# Designing a minibinder for a CBM39 domain-containing protein

Target, a CBM39 domain-containing protein: MSGAYKVPNARVQKLCPNGFKVSIPHESGISLFAFHGKLNEKMNGLEAGTWSQDITRSEGGRWTFTNTNTRLKGGDTLYFWTYVLKDGIGYRQDNGIHVF

Starting binder: DLLERIKAKLKEYLKGSGEVGIYYSKLFKRYIVLLDAKNKEAAEEIEKKAEEIIDELAKDEESRKYLKVVVFIDQ

All structures and binding effects here are computed predictions, not measurements.

## Trial 1

Problem: How does the starting binder respond to the swaps E19->V + D36->Y + I73->Y, one on each strand?

Solution: They are computed to be strongly unfavorable. Originally E19 touches target G45 and L46, D36 salt-bridges target R92, and I73 meets target I89. The variant has no reliable pose to explain the loss, and the start remains the parent sequence.

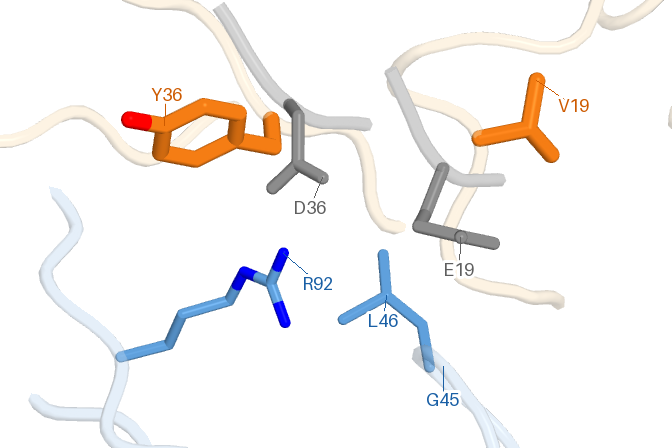
E19->V + D36->Y overlaid on the earlier pose, with old side chains gray, new ones orange, and target G45, L46 and R92 blue. Only one of the repeated predictions is pictured each time, with dashes for its possible hydrogen bonds; some don't hold up in repeat predictions, and the text doesn't count them.

## Trial 2

Problem: What follows from L27->T + I32->V?

Solution: The pair is predicted to stabilize the complex greatly and enters the parent sequence. Loop residue L27 rested against target D54 and T56; threonine hydrogen-bonds to the D54 backbone, plausibly suiting this polar spot better. Position 32 stays marginal, though neither swap is tested alone.

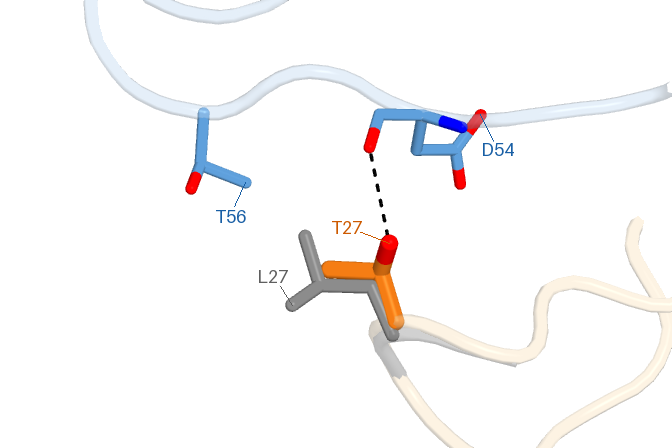
L27->T beside target D54 and T56.

## Trial 3

Problem: How does E12->K + Y23->R + K59->P fare?

Solution: It is computed to be unfavorable and is dropped. On strand 1, Y23 hydrogen-bonds to target D54 and Y83; arginine salt-bridges D54 and bonds to target H36 and Y83. That reasonable chemistry leaves the decline unexplained. Binder positions 12 and 59 lack steady target contacts.

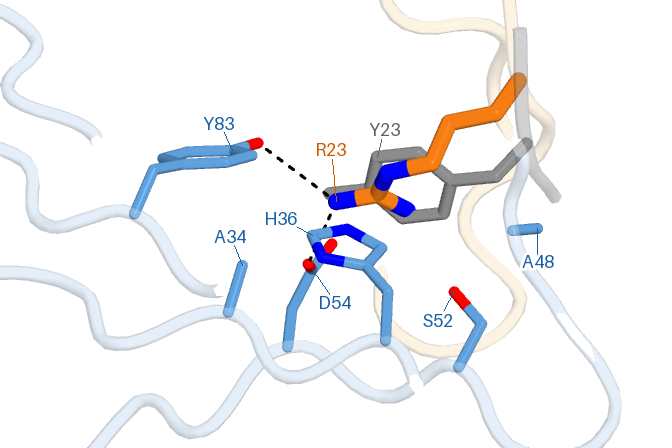
Y23->R among target H36, D54 and Y83.

## Trial 4

Problem: What does G21->R + F72->L + Q75->F do?

Solution: Predicted to destabilize the complex greatly, it is discarded. Binder R21 reaches target L46 and E47, but position 72 loses target L46 and Y91, and F75 only grazes target K6. Binder Y23 also loses packing, perhaps disturbed by the nearby arginine.

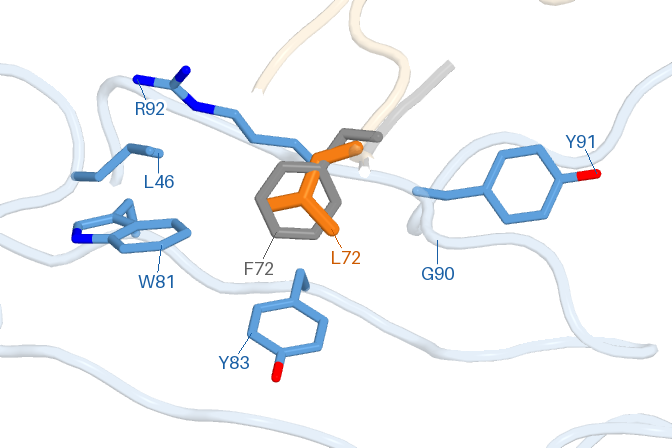
F72->L near target L46, W81, Y83 and Y91.

## Trial 5

Problem: What comes of the strand swaps I22->M + L34->I + V70->P?

Solution: The computed effect is strongly unfavorable, so the parent sequence stands. Binder position 34 loses target W81, and position 70 loses target Y83. Isoleucine's branching may fit poorly, and proline may distort strand 3.

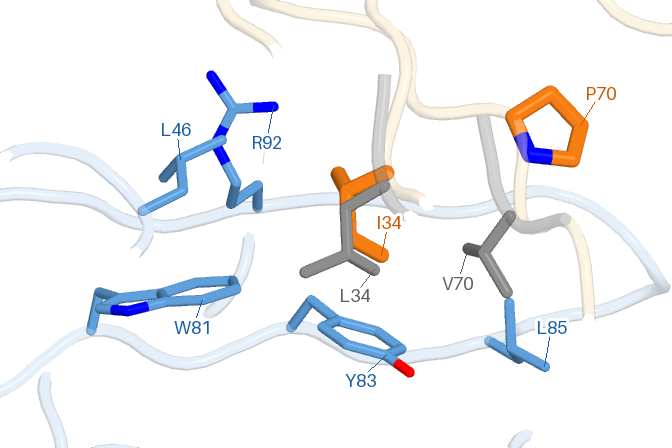
L34->I + V70->P facing target L46, W81 and Y83.

## Trial 6

Problem: How does T27->I + L34->Q compare?

Solution: It is computed to be highly unfavorable and is rejected. No dependable pose emerges. Isoleucine lacks the hydroxyl that bonded to the target D54 backbone, and glutamine is polar where leucine met target L46, W81 and Y83. Either could matter.

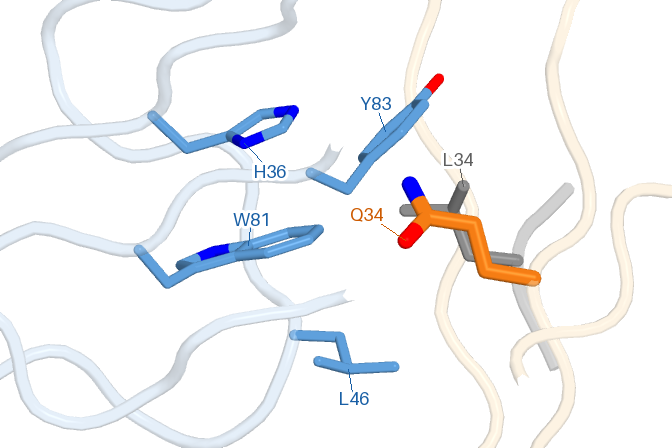
L34->Q with target H36, L46, W81 and Y83.

## Trial 7

Problem: What happens with I22->V + Y23->E + S25->Q on strand 1?

Solution: These swaps are predicted to destabilize the complex severely and are dropped. Binder E23 bonds to target H36 and Y83 but loses tyrosine's packing, and positions 23 and 25 both stop hydrogen-bonding to target D54. Glutamate probably also repels that aspartate.

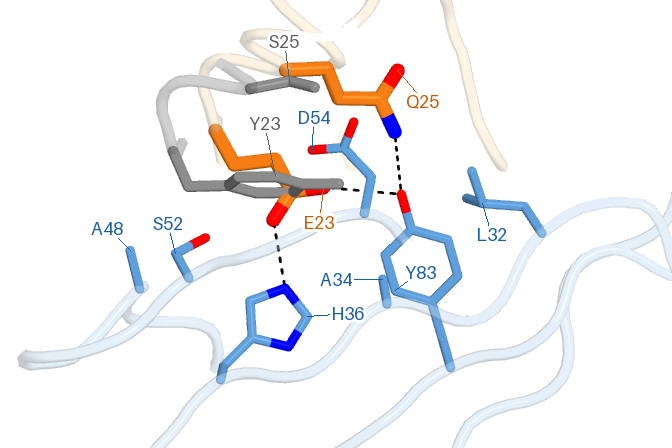
Y23->E + S25->Q near target H36, D54 and Y83.

## Trial 8

Problem: What is the effect of G21->A + V70->T?

Solution: The pair is computed to be unfavorable and is not kept. Binder T70 still meets target Y83. Binder A21 now presses on target L46 while binder L34 loses it, suggesting that even a methyl can disturb neighboring packing.

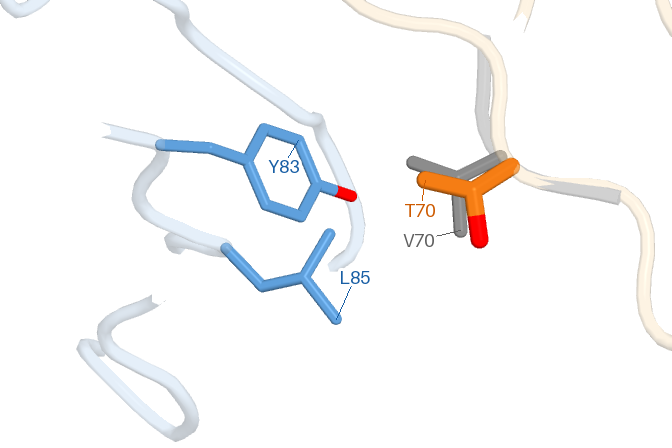
V70->T beside target Y83 and L85.

## Trial 9

Problem: How does F28->L + A43->W + F72->L fare?

Solution: It is computed to be favorable, and all three swaps join the parent sequence. On helix 2, tryptophan reaches target I89, which alanine did not. Binder L28 retains target L32, and L72 retains target W81 and Y83. Binder I73 gains a backbone hydrogen bond to target R92, so tighter strand pairing may contribute.

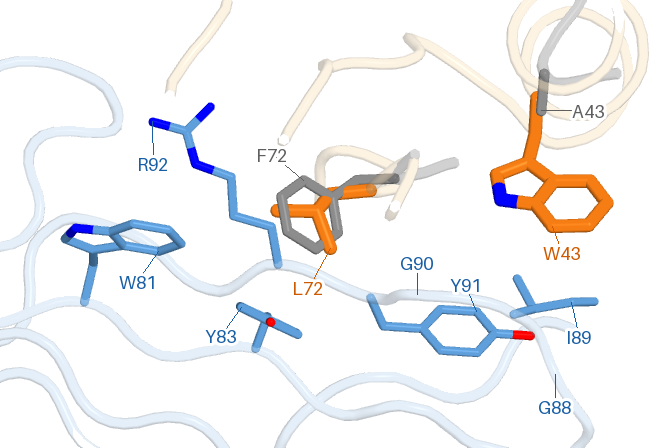
F72->L + A43->W with target W81, Y83, I89 and R92.

## Trial 10

Problem: What follows from L34->Q + D36->E + I73->E + Q75->M?

Solution: The set is predicted to destabilize the complex greatly and is discarded. Binder E36 keeps the salt bridge, but Q34 only brushes target L46, W81 and Y83, and E73 loses target I89 and Y91. Binder M75 forfeits hydrogen bonds to the target Y5 and V7 backbone. Polarity seems mismatched at these three sites.

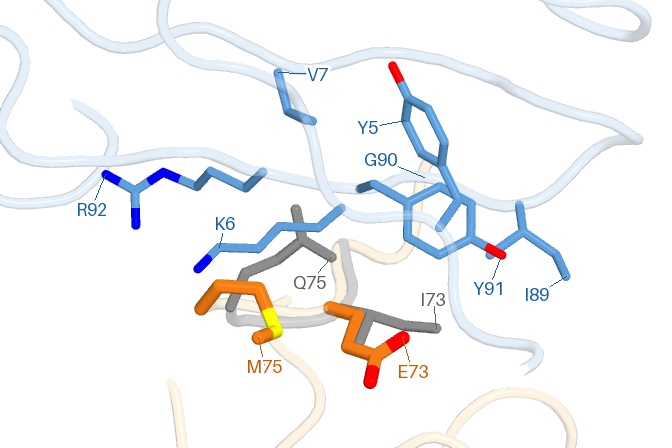
I73->E + Q75->M near target Y5, V7, I89 and Y91.

## Trial 11

Problem: What does E19->G + W43->A do?

Solution: It is computed to be roughly neutral, and the parent sequence stays. Binder position 19 largely releases target G45 and L46, while position 43 releases target I89, which binder K40 now touches. Neither original side chain appears essential.

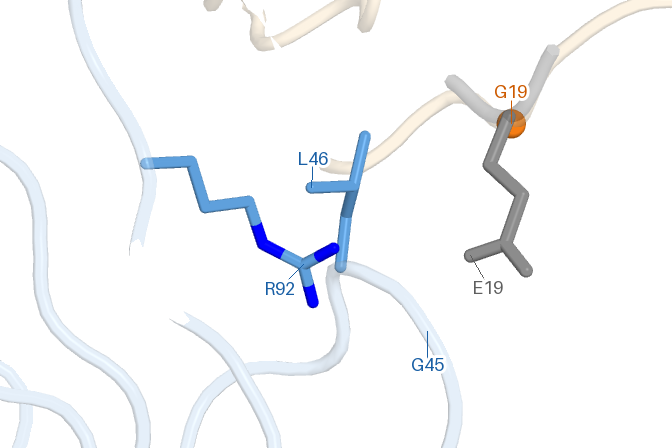
E19->G beside target G45, L46 and R92.

## Trial 12

Problem: What comes of L28->K + L34->E + K68->R?

Solution: Computed to be strongly unfavorable, it is rejected. Binder E34 trades hydrophobic packing for a hydrogen bond to target H36, probably poor repayment for burying a charge. Binder K28 only skims target L32, and position 68 loses a marginal contact.

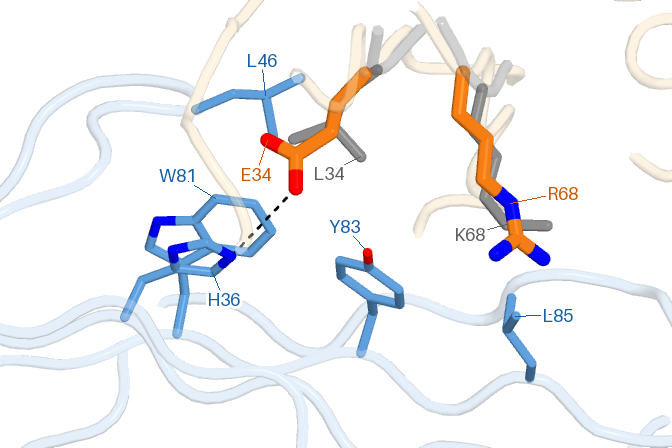
L34->E + K68->R with target H36, L46, W81 and L85.

## Trial 13

Problem: How does K59->P + S63->I + Q75->N compare?

Solution: Predicted stability is about unchanged, so the parent sequence remains. Binder positions 59 and 63 lie off the interface. Terminal N75 loses the bond to target Y5 but keeps that to target V7, suggesting that a shorter amide can serve.

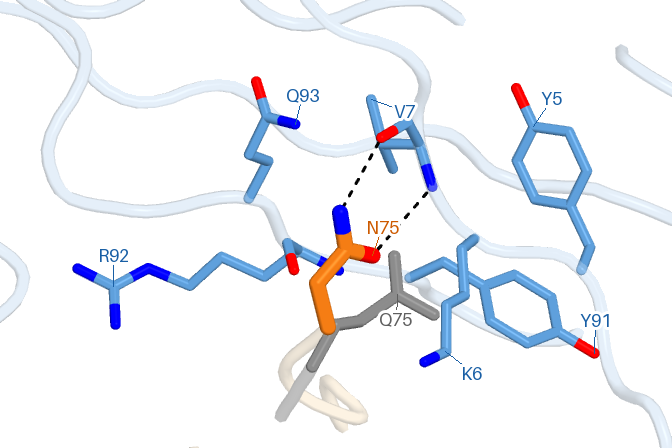
Q75->N near target Y5, K6, V7 and Q93.

## Trial 14

Problem: What happens with Y23->R + L34->M + E61->P + D74->N?

Solution: The set is predicted to stabilize the complex and is carried forward. Binder R23 salt-bridges target D54, M34 covers target L46 and W81, and N74 gains a hydrogen bond to target R92; P61 makes no steady contact. Y23->R also appeared in unfavorable trial 3, so its companions or the changed parent sequence probably matter.

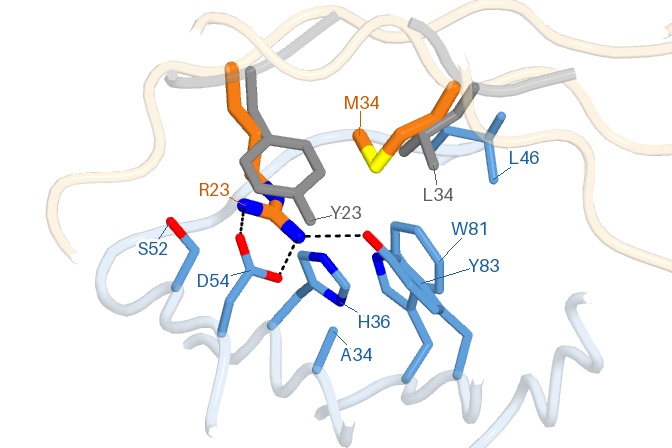
Y23->R + L34->M among target H36, L46, D54, W81 and Y83.

## Trial 15

Problem: What is the effect of R23->G + V70->A + I73->A?

Solution: The computed result is highly unfavorable, and the swaps are dropped. No trustworthy pose remains. Truncation presumably removes both arginine's polar network and strand 3 packing against target Y83, I89 and Y91.

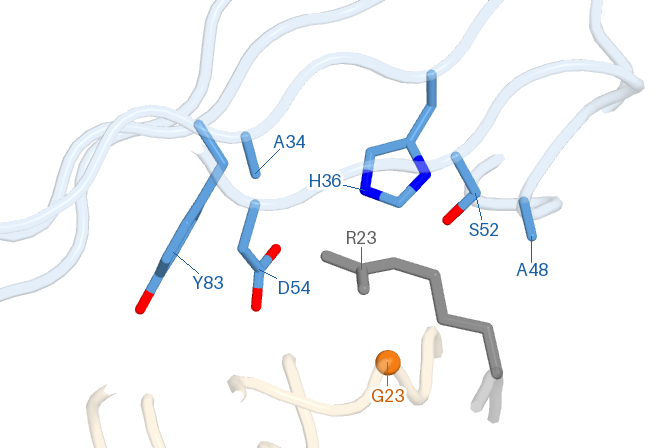
R23->G with target H36, D54 and Y83.

## Trial 16

Problem: How does M34->V + L35->R on strand 2 fare?

Solution: It is predicted to destabilize the complex sharply and is discarded. Valine keeps target L46 but seems too short to reach target W81. Binder position 35 remains marginal, though arginine there could disturb the binder's own fold.

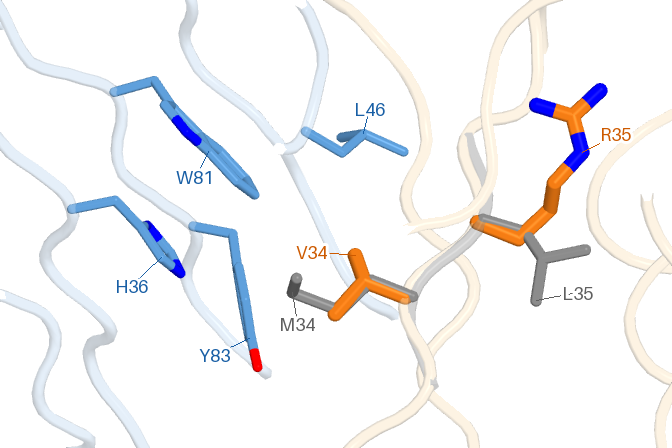
M34->V + L35->R near target L46, W81 and Y83.

## Trial 17

Problem: What follows from S25->T + I73->R?

Solution: The pair is computed to be unfavorable and is not adopted. Both positions keep their partners, so direct contacts do not explain it. Binder T27 loses packing on target D54, and L28 shifts from target L32 and D54 to T56, hinting at a displaced loop.

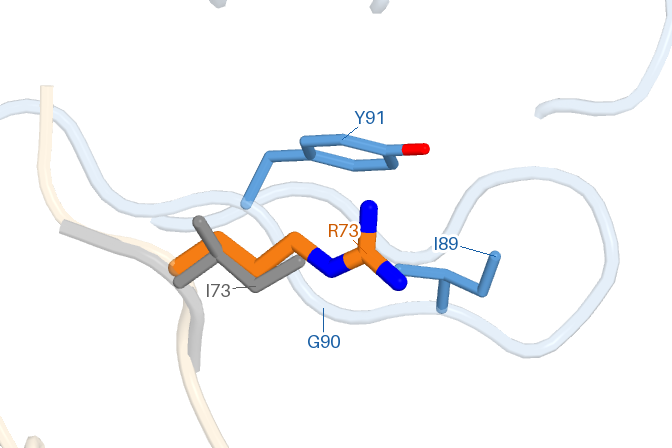
I73->R beside target I89, G90 and Y91.

## Trial 18

Problem: What does L28->F + L35->Q + V71->I + Q75->E do?

Solution: It is predicted to destabilize the complex, leaving the parent sequence in place. Binder F28 adds target T56, and positions 35 and 71 stay peripheral. Binder E75 loses every steady contact, perhaps because a carboxylate cannot donate hydrogen bonds to the target backbone.

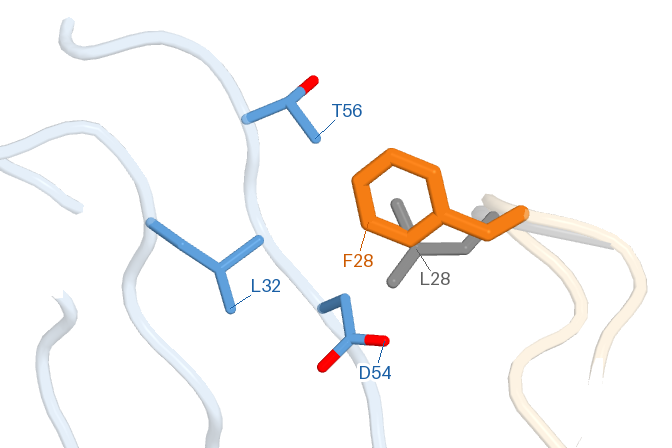
L28->F with target L32, D54 and T56.

## Trial 19

Problem: What comes of V20->T + Q75->F?

Solution: The computed effect is unfavorable, and neither swap is kept. Binder position 20 still only grazes target L46. Phenylalanine gives up glutamine's bonds to target Y5 and V7 and packs loosely, a plausible cause.

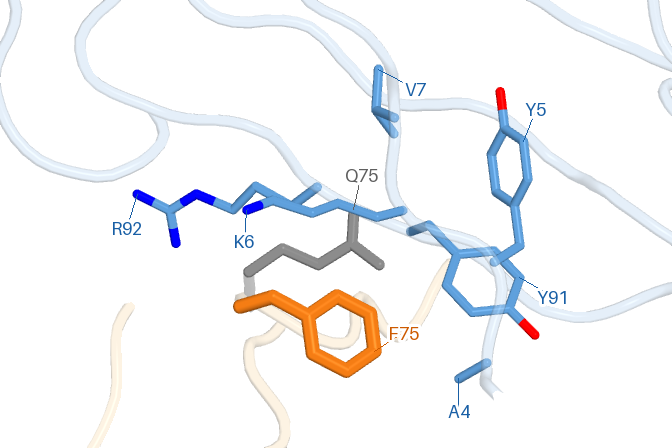
Q75->F near target Y5, K6, V7 and Y91.

## What the target wants

The best design comes from trial 14 and carries L27->T + I32->V + F28->L + A43->W + F72->L + Y23->R + L34->M + E61->P + D74->N. It is computed to be far more favorable than the start.

Final binder: DLLERIKAKLKEYLKGSGEVGIRYSKTLKRYVVMLDAKNKEAWEEIEKKAEEIIDELAKDPESRKYLKVVVLINQ

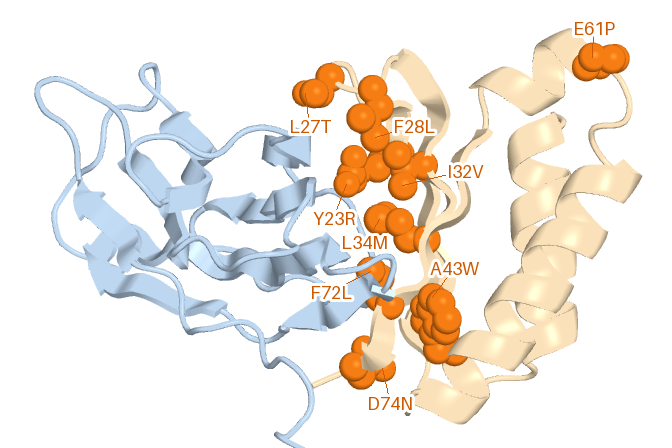
The final complex, with the target pale blue, the binder pale orange and side chains that differ from the start as orange spheres.

Because swaps came in groups, preferences at single positions are inferences. Around target D54, the predictions favor hydrogen-bond donors on the binder: arginine or tyrosine at 23, serine at 25 and threonine at 27, with a hydrophobic residue at 28 against target L32.

Over target L46, W81 and Y83, they favor methionine or leucine at binder 34, valine at 70, and leucine or phenylalanine at 72. Binder strand 3 pairs with target G90 and R92 through I73, whose side chain covers target I89 and Y91. Binder D36 and N74 engage target R92, and an amide at 75 suits the target backbone near V7.

The predictions disfavor glutamate or glycine at binder 23, polar or beta-branched residues at 34, proline at 70, charge at 73, and loss of the amide at 75.